# Mutating a minibinder against a bacterial cell division protein

The target is a bacterial cell division protein.

Target sequence: MVIPQPQQREATDRPLLPAEHNALKQLVTKLAAATGEPSKQIWQSMLELSGVKDGELIPAKLFNHLVTWLQARQTLSQQNTPTLESLQMALKQPLDASELAALSAYIQQKYGLSAQSSLSSAQAEDILNQLYQRRVKGIDPRDMQPLLNPFPPMMDHVAKYGNASRAVDTVSRDYPDAGLAGSLAPTK

Starting binder: SARSAEAAELLDFIRDYQEQYEAILREYEEKKANGEDAEKQKQELDYYYEILQDMVQEYKELIA

Folding the sequences together gives this model.
């Protein structure tokens, strides 16, 4: 008797392009400035919510969902008494009927509140996180291609290392009020 | 100001990514010295180098 073997599949996603990665960084820094929450903490929360481990690449299929999540967080941070309705108005892609029903049930089940109730900031963030996880449920961050060729030819290590160090040193030299803590160069 | 706070947060990212880049560079150099395959590290260095260059350019524009 022959047991059918499952067909091997290629990974269905690619890593974010550097430009996409930096677009997320820009949104995180804006949110951090608006809320006072450190940008590194926001970034780590984003990765944790997505199931992406620190140091791993972010799959491209999450990009638009992450943009929406960050923008909604910024909009909600400006509200004193967010509601499910104000959450809907903050979304790039509005709730469908299934999502509205699920979030309404979640609010009632966890908080004992009606769908029209005012929410705390923490409750609104929790509900936003539930929506995000529902929308990305079918995206497995481990089903992703590694970084692959062709990339631009590798620059000489000395040039790249010096350019990265020089970039921060240039910032320190040209903009001394930039708030750099400590030196990037080791103490001799 | 909002631009000053944004720039400070971005500079913190630049610092962290430079540390990560330098760690990958040391791993790459160690593997090359040992005759080991370092293609993964090479691709990561090119990837994070582009991210760093873009962040530095954005930082300069924020504080200009």
């Amino acid at each position: 008797m022959v047991i059918p073997q499952p067909q091997q599949r290629e990974a269905t996603d690619r890593p974010l392009l550097p430009a996409e990665h930096n677009a997320l960084k820009q949104l995180v820094t804006k949110l951090a400035a608006a809320t006072g929450e450190p940008s590194k903490q926001i970034w780590q929360s984003m990765l944790e919510l997505s199931g992406v481990k620190d140091g791993e690449l972010i799959p491209a299929k999450l990009f638009n969902h992450l943009v929406t999540w960050l923008q909604a967080r910024q909009t909600l941070s400006q509200q004193n008494t967010p509601t499910l309705e104000s959450l809907q108005m903050a979304l790039k892609q509005p709730l469908d009927a299934s999502e509205l029903a699920a979030l309404s049930a979640y609010i009632q089940q966890k908080y004992g509140l009606s769908a029209q109730s005012s929410l705390s900031s923490a409750q609104a963030e929790d509900i936003l996180n539930q929506l995000y996880q529902r929308r990305v449920k079918g995206i497995d961050p481990r089903d992703m291609q590694p970084l692959l060729n062709p990339f631009p030819p590798m620059m000489d290590h000395v040039a790249k290392y010096g350019n990265a160090s020089r970039a921060v040193d240039t910032v320190s030299r040209d903009y001394p009020d930039a708030g750099l803590a400590g030196s990037l160069a080791p103490t001799k | 100001s909002a631009r000053s706070a944004e720039a400070a947060e971005l500079l913190d990212f630049i610092r962290d990514y430079q540390e990560q880049y330098e760690a990958i560079l040391r791993e790459y150099e160690e593997k090359k010295a040992n005759g080991e395959d370092a293609e993964k590290q090479k691709q990561e260095l090119d990837y994070y180098y582009e991210i760093l260059q873009d962040m530095v350019q954005e930082y300069k524009e924020l504080i200009a």

Every structure and binding outcome here was predicted, and none was measured.

## Helix 2 near target Pro18 and Val168

The first mutant, with phenylalanine in place of binder Tyr47 and isoleucine in place of Leu52, was predicted to bind far more weakly than the starting design, the initial baseline. Tyr47 had hydrogen-bonded to the backbone of target Leu16 and rested against Pro18, Leu57 and Leu147, while Leu52 had no consistent partner. The mutant could not be placed reliably. Phenylalanine lacks tyrosine's hydroxyl, which may have mattered.

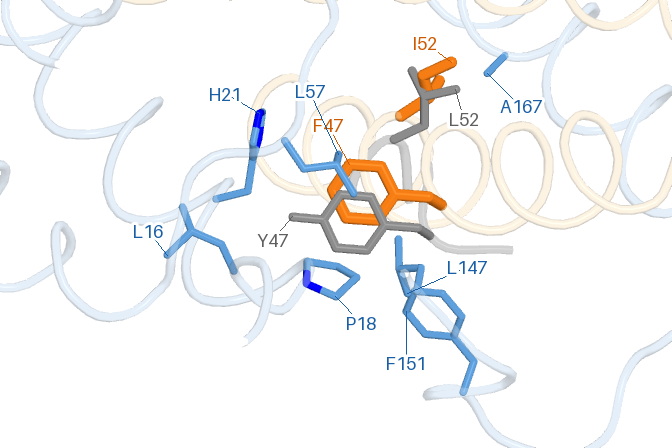
Phe47 and Ile52 near target Leu16, Pro18 and Ala167, with old side chains gray, new ones orange and target residues blue. Dashes in these pictures mark polar contacts in a single prediction; the discussion ignores those that don't recur across predictions.

With valine in place of binder Ile51 and leucine in place of Met55, one would expect much weaker binding than the baseline's. Ile51 had lain against target Pro18 and His21, its backbone hydrogen-bonded to Asn22, which Met55 only grazed. No dependable pose emerged, leaving the cause of the drop unclear.

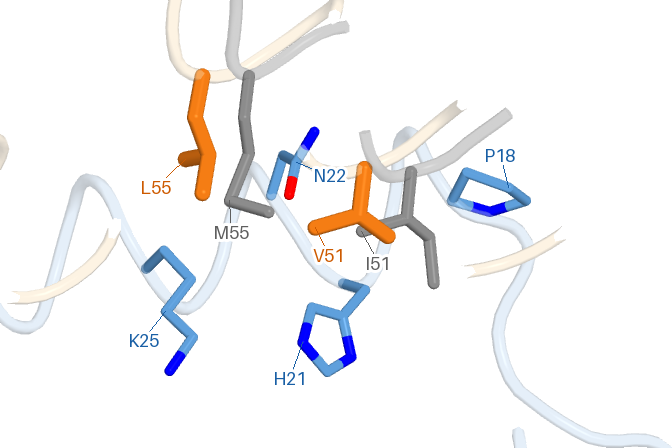
Val51 and Leu55 with target Pro18, His21, Asn22 and Lys25.

Once isoleucine was put in place of binder Leu52 and threonine in place of Val56, the modeled interaction was undermined. Ile52 reached target Val168, and Thr56 stayed against Val171, but binder Ala5 and Glu6 lost touch with target Ala33 and Lys30, respectively. Threonine's hydroxyl may have been a poor match for nonpolar Val171.

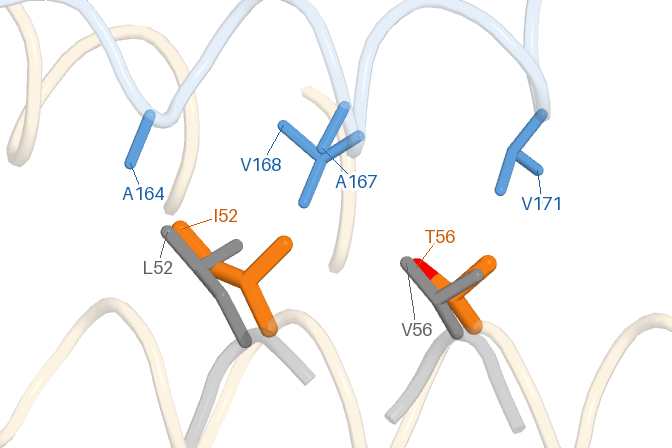
Ile52 and Thr56 with target Val168 and Val171.

## Positions along both helices

In our calculations, leucine in place of binder Glu6 with methionine in place of Leu11, both on helix 1, was predicted to weaken binding. Leu6 kept the glutamate's contacts with target Thr29 and Lys30 and added Ala33, which binder Ala5 lost. Position 11 traded target Ala178 for Leu180. These exchanges did not clearly explain the decline.

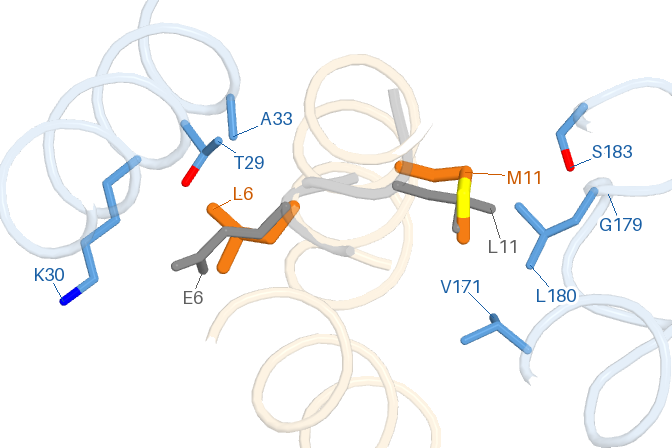
Leu6 and Met11 with target Thr29, Lys30, Ala33 and Leu180.

The next mutant had isoleucine in place of binder Arg15 and phenylalanine in place of Tyr47; predicted affinity fell far below the baseline's. Arg15 had merely brushed target Gly179 and Ala181, and the mutant's position was uncertain. A second large drop with Phe47 suggested that the tyrosine's hydrogen bond to target Leu16 mattered.

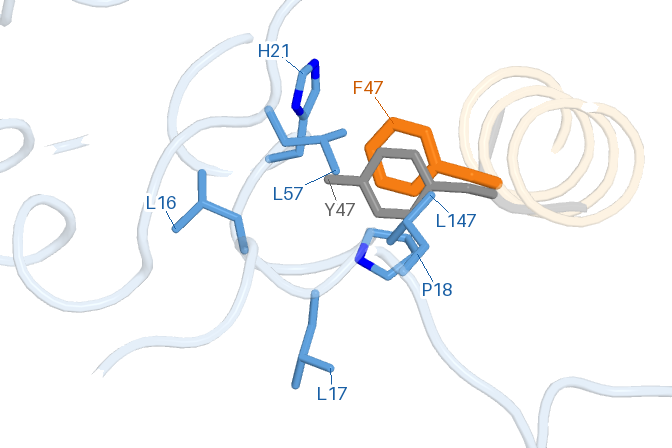
Phe47, overlaid on the baseline pose, with target Leu16, Pro18, Leu57 and Leu147.

Modeled next were glutamate in place of binder Leu25 and tryptophan in place of Glu50, and they appeared to impair binding. Trp50 kept target Pro18 and added Met154, which binder Tyr49 now also touched. However, Glu25 lost the leucine's contact with target Tyr161, and binder Ala5 left target Ala33. Giving up nonpolar packing on an aromatic ring may have outweighed the gains.

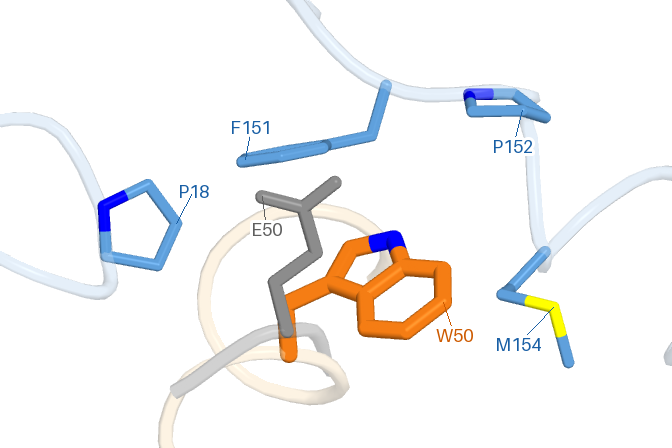
Trp50 with target Pro18, Phe151 and Met154.

For tyrosine in place of binder Gln20 and lysine in place of Asp54, one would expect far looser binding than the baseline's. Gln20 had only skimmed target Gly55, whereas Asp54 had hydrogen-bonded to Asn22. No clear pose was found. Lysine reverses the charge and cannot accept a hydrogen bond with its side chain, though the bulky tyrosine could also have been responsible.

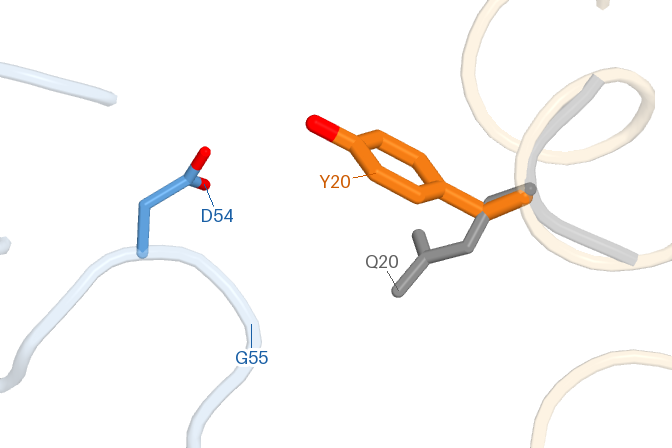
Tyr20, overlaid on the baseline pose, with target Asp54 and Gly55.

Once serine was put in place of binder Asp16 and valine in place of Glu29, the predicted interaction was greatly weakened. Asp16 had formed a salt bridge with target Lys40, which the short, neutral serine hardly reached. The binder shifted, and its Phe13 also lost target Lys40. Position 29 had no lasting contact either way, making the missing charge pair the likelier cause.

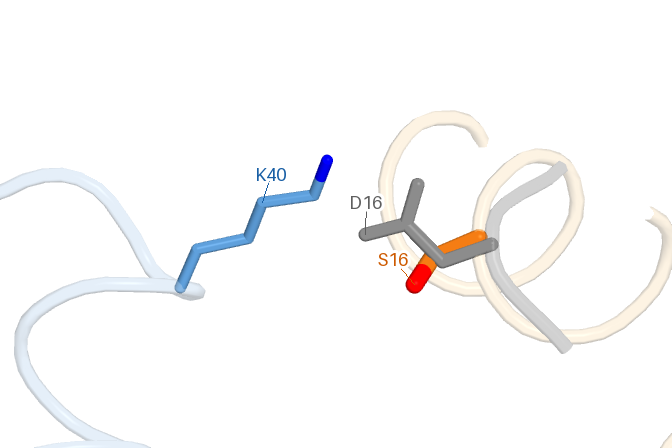
Ser16 with target Lys40.

## Helix 2 near target His21 and Leu57

Arginine in place of binder Lys42, phenylalanine in place of Tyr47 and valine in place of Ile51 were together computed to weaken binding sharply. Arg42 left target Met154 and only grazed Pro153, while Val51 retained the isoleucine's contacts. Phe47 lay against target Pro18, His21 and Leu57, but lost Leu147 and the hydrogen bond to Leu16, again implicating the hydroxyl. Elsewhere, binder Ile14 gained target Leu180 and binder Phe13 lost target Lys40.

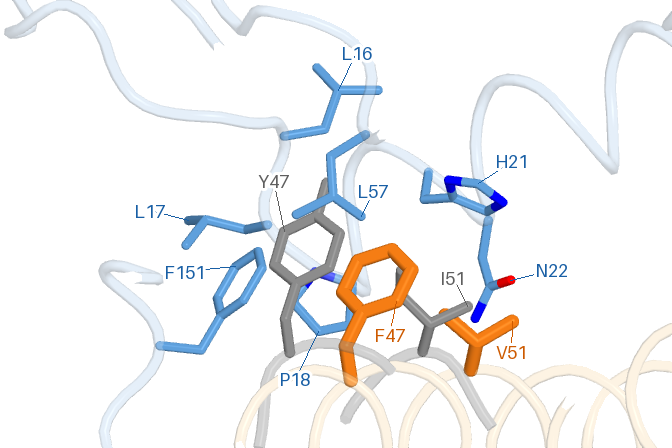
Phe47 and Val51 with target Leu16, Pro18, His21, Asn22 and Leu57.

Another mutant carried tryptophan in place of binder Tyr48 and arginine in place of Gln53; predicted affinity rose above the baseline's. Tyr48 had scarcely reached target Gly55 and Leu57, whereas the broader tryptophan ring settled against His21 and Leu57. Position 53 stayed free of regular contacts, so Trp48 was the likelier contributor. The gain came despite binder Asp54 losing its hydrogen bond to target Asn22, and binder Asp16 keeping only its salt bridge to target Lys40. This mutant became the baseline.

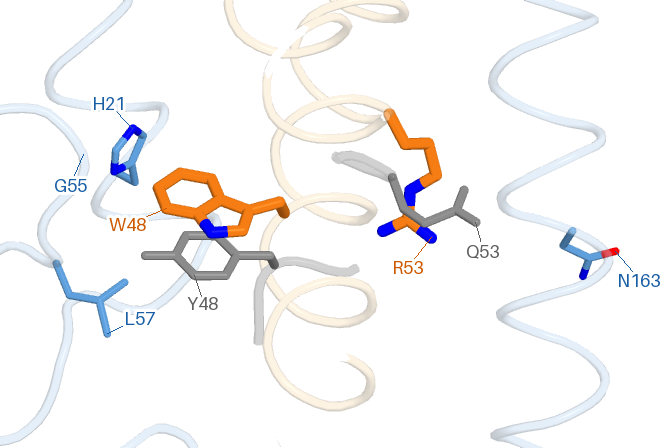
Trp48 and Arg53 with target His21, Gly55, Leu57 and Asn163.

## Around target Lys40 and Asn22

Here the model had serine in place of binder Phe13 and asparagine in place of Asp16, and these appeared to impair binding severely. Phe13 had nestled among target Lys25, Val28, Thr29, Ser39, Lys40 and Trp43. Serine is too small to fill that space, and asparagine lacks the charge to pair with target Lys40. Either loss could explain why no reliable pose remained.

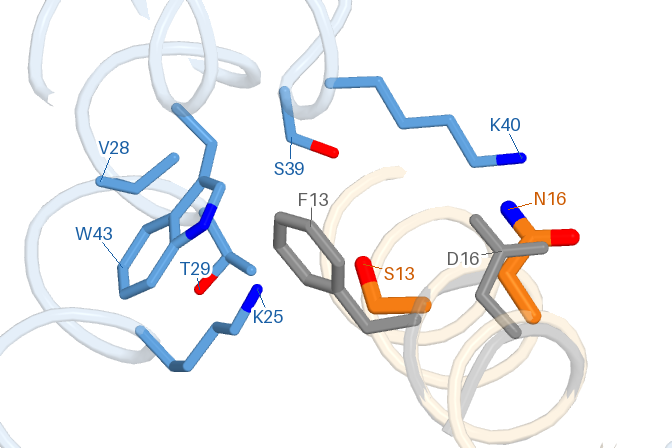
Ser13 and Asn16, overlaid on the baseline pose, with target Lys25, Lys40 and Trp43.

With arginine in place of binder Lys42, isoleucine in place of Leu52 and glutamine in place of Asp54, one would expect tighter binding than the baseline's. In that baseline, Lys42 touched target His157 and Tyr161. Arg42 lay against Met154 and His157, keeping a backbone hydrogen bond to Tyr161. Ile52, like the leucine, had no stable partner. Gln54 touched target Pro18 and restored the hydrogen bond to Asn22, plausibly through its longer reach. All three mutations were carried forward, and the earlier declines with Arg42 or Ile52 may have owed more to the accompanying mutations.

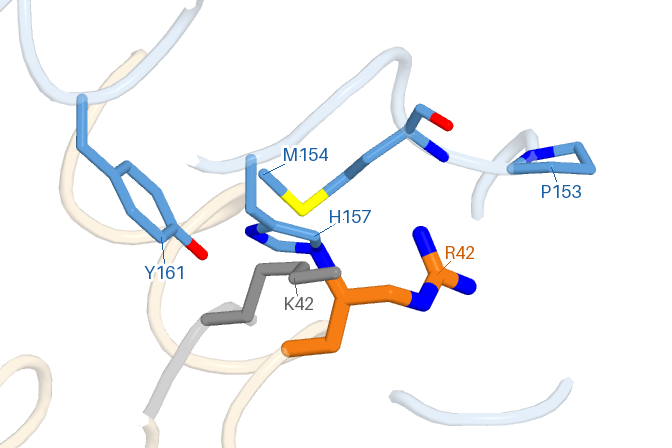
Arg42 with target Pro153, Met154, His157 and Tyr161.

Once asparagine was put in place of binder Asp12, aspartate in place of Glu39 and lysine in place of Gln54, the modeled interaction was badly undermined. Asp12 had touched target Lys40, Gln54 had engaged Pro18 and Asn22, and Glu39 had no regular partner. The pose became uncertain. Lysine at 54 had now accompanied two large drops, although removing an acid beside target Lys40 was also a plausible cause.

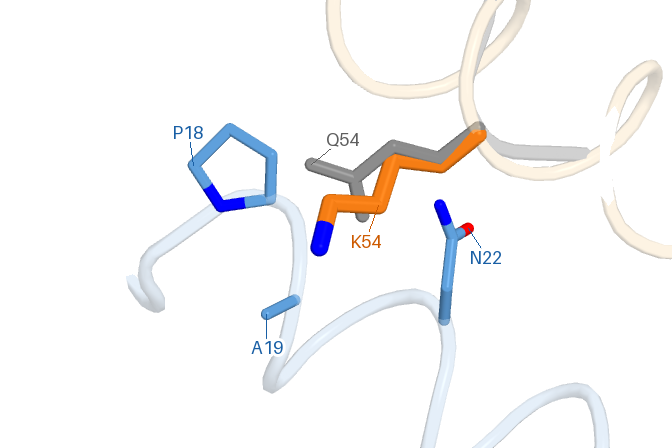
Lys54, overlaid on the baseline pose, with target Pro18, Ala19 and Asn22.

## Around target Leu147 and Ser39

Aspartate in place of binder Lys40, glutamate in place of Gln43 and isoleucine in place of Glu44 were predicted to weaken binding greatly. Gln43 had leaned on target Leu147 and Leu148, while the other two only brushed this loop. Negative charge may have suited those leucines poorly, but without a trustworthy pose that remained a guess.

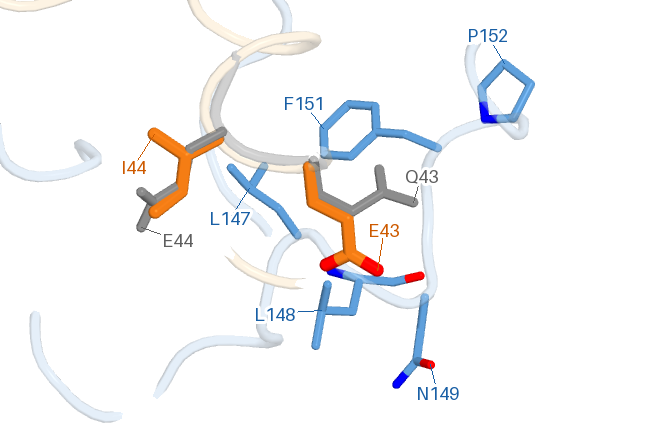
Glu43 and Ile44 with target Leu147, Leu148 and Phe151.

A further mutant had arginine in place of binder Glu9, phenylalanine in place of Leu45 and arginine in place of Lys60; predicted affinity dropped steeply. Glu9 had touched target Thr29 and hydrogen-bonded to Ser39, including its backbone. Leu45 had touched target Tyr161, and Lys60 target Tyr175. No convincing pose resulted. Arginine's side chain cannot accept hydrogen bonds as glutamate's does, which offered one possible reason.

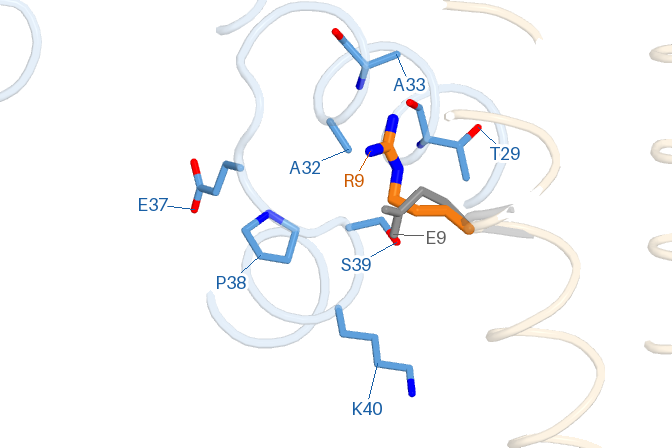
Arg9, overlaid on the baseline pose, with target Thr29, Ser39 and Lys40.

Tryptophan in place of binder Phe13 was modeled with valine in place of Ile51, and the pair appeared to enhance binding. Trp13 gave up target Val28 and Thr29 but kept Lys25, Ser39, Lys40 and Trp43. It also hydrogen-bonded to Ser39, which phenylalanine's ring cannot do. Val51 preserved its predecessor's contacts, and binder Gln54 gained target Ala19. Binder Glu9 lost its packing against target Thr29 and Ser39, as did binder Gln43 against target Leu148. Trp13 seemed the likelier contributor, though it was never tested alone. Both mutations were kept.

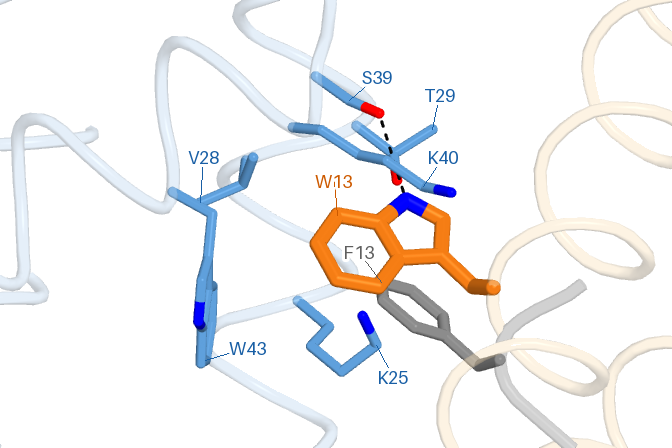
Trp13 with target Lys25, Ser39, Lys40 and Trp43.

## What this target wants

That last mutant was the best overall, with a confidently modeled interface and far stronger predicted binding than the starting design. It carried Trp13, Arg42, Trp48, Val51, Ile52, Arg53 and Gln54.

Final binder: SARSAEAAELLDWIRDYQEQYEAILREYEEKKANGEDAEKQRQELDYWYEVIRQMVQEYKELIA

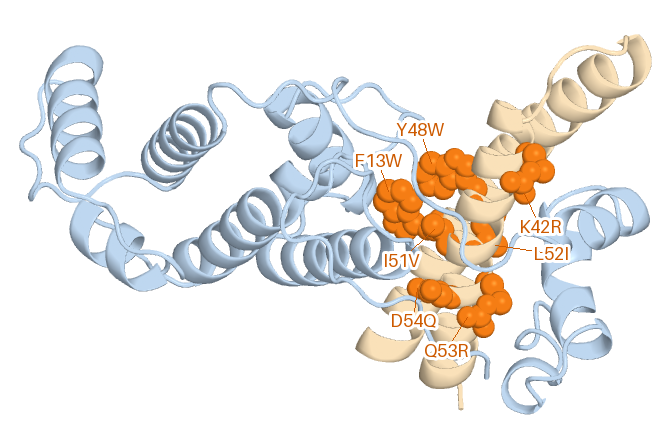
The final complex, with the target pale blue, the binder pale orange and side chains that differ from the start as orange spheres.

Since mutations always came in groups, each position's role is an inference. On binder helix 1, the predictions favor a large aromatic at 13, preferably tryptophan, beside target Ser39 and Trp43. They also favor acids at 12 and 16 for target Lys40, and glutamate at 9 for target Ser39. Binder Tyr17, never varied, engaged target His21 and Lys25.

On helix 2, they favor tyrosine at 47 for the backbone of target Leu16, tryptophan at 48 for His21 and Leu57, a branched nonpolar residue at 51 for Pro18, and glutamine at 54 for Asn22. In the final model, binder Tyr49 and Ile52 also covered target Val168, and binder Glu58 hydrogen-bonded to target Gln26.

The predictions argue against phenylalanine at binder position 47, lysine at 54, a small residue at 13, and removing the acids that face target Ser39 and Lys40.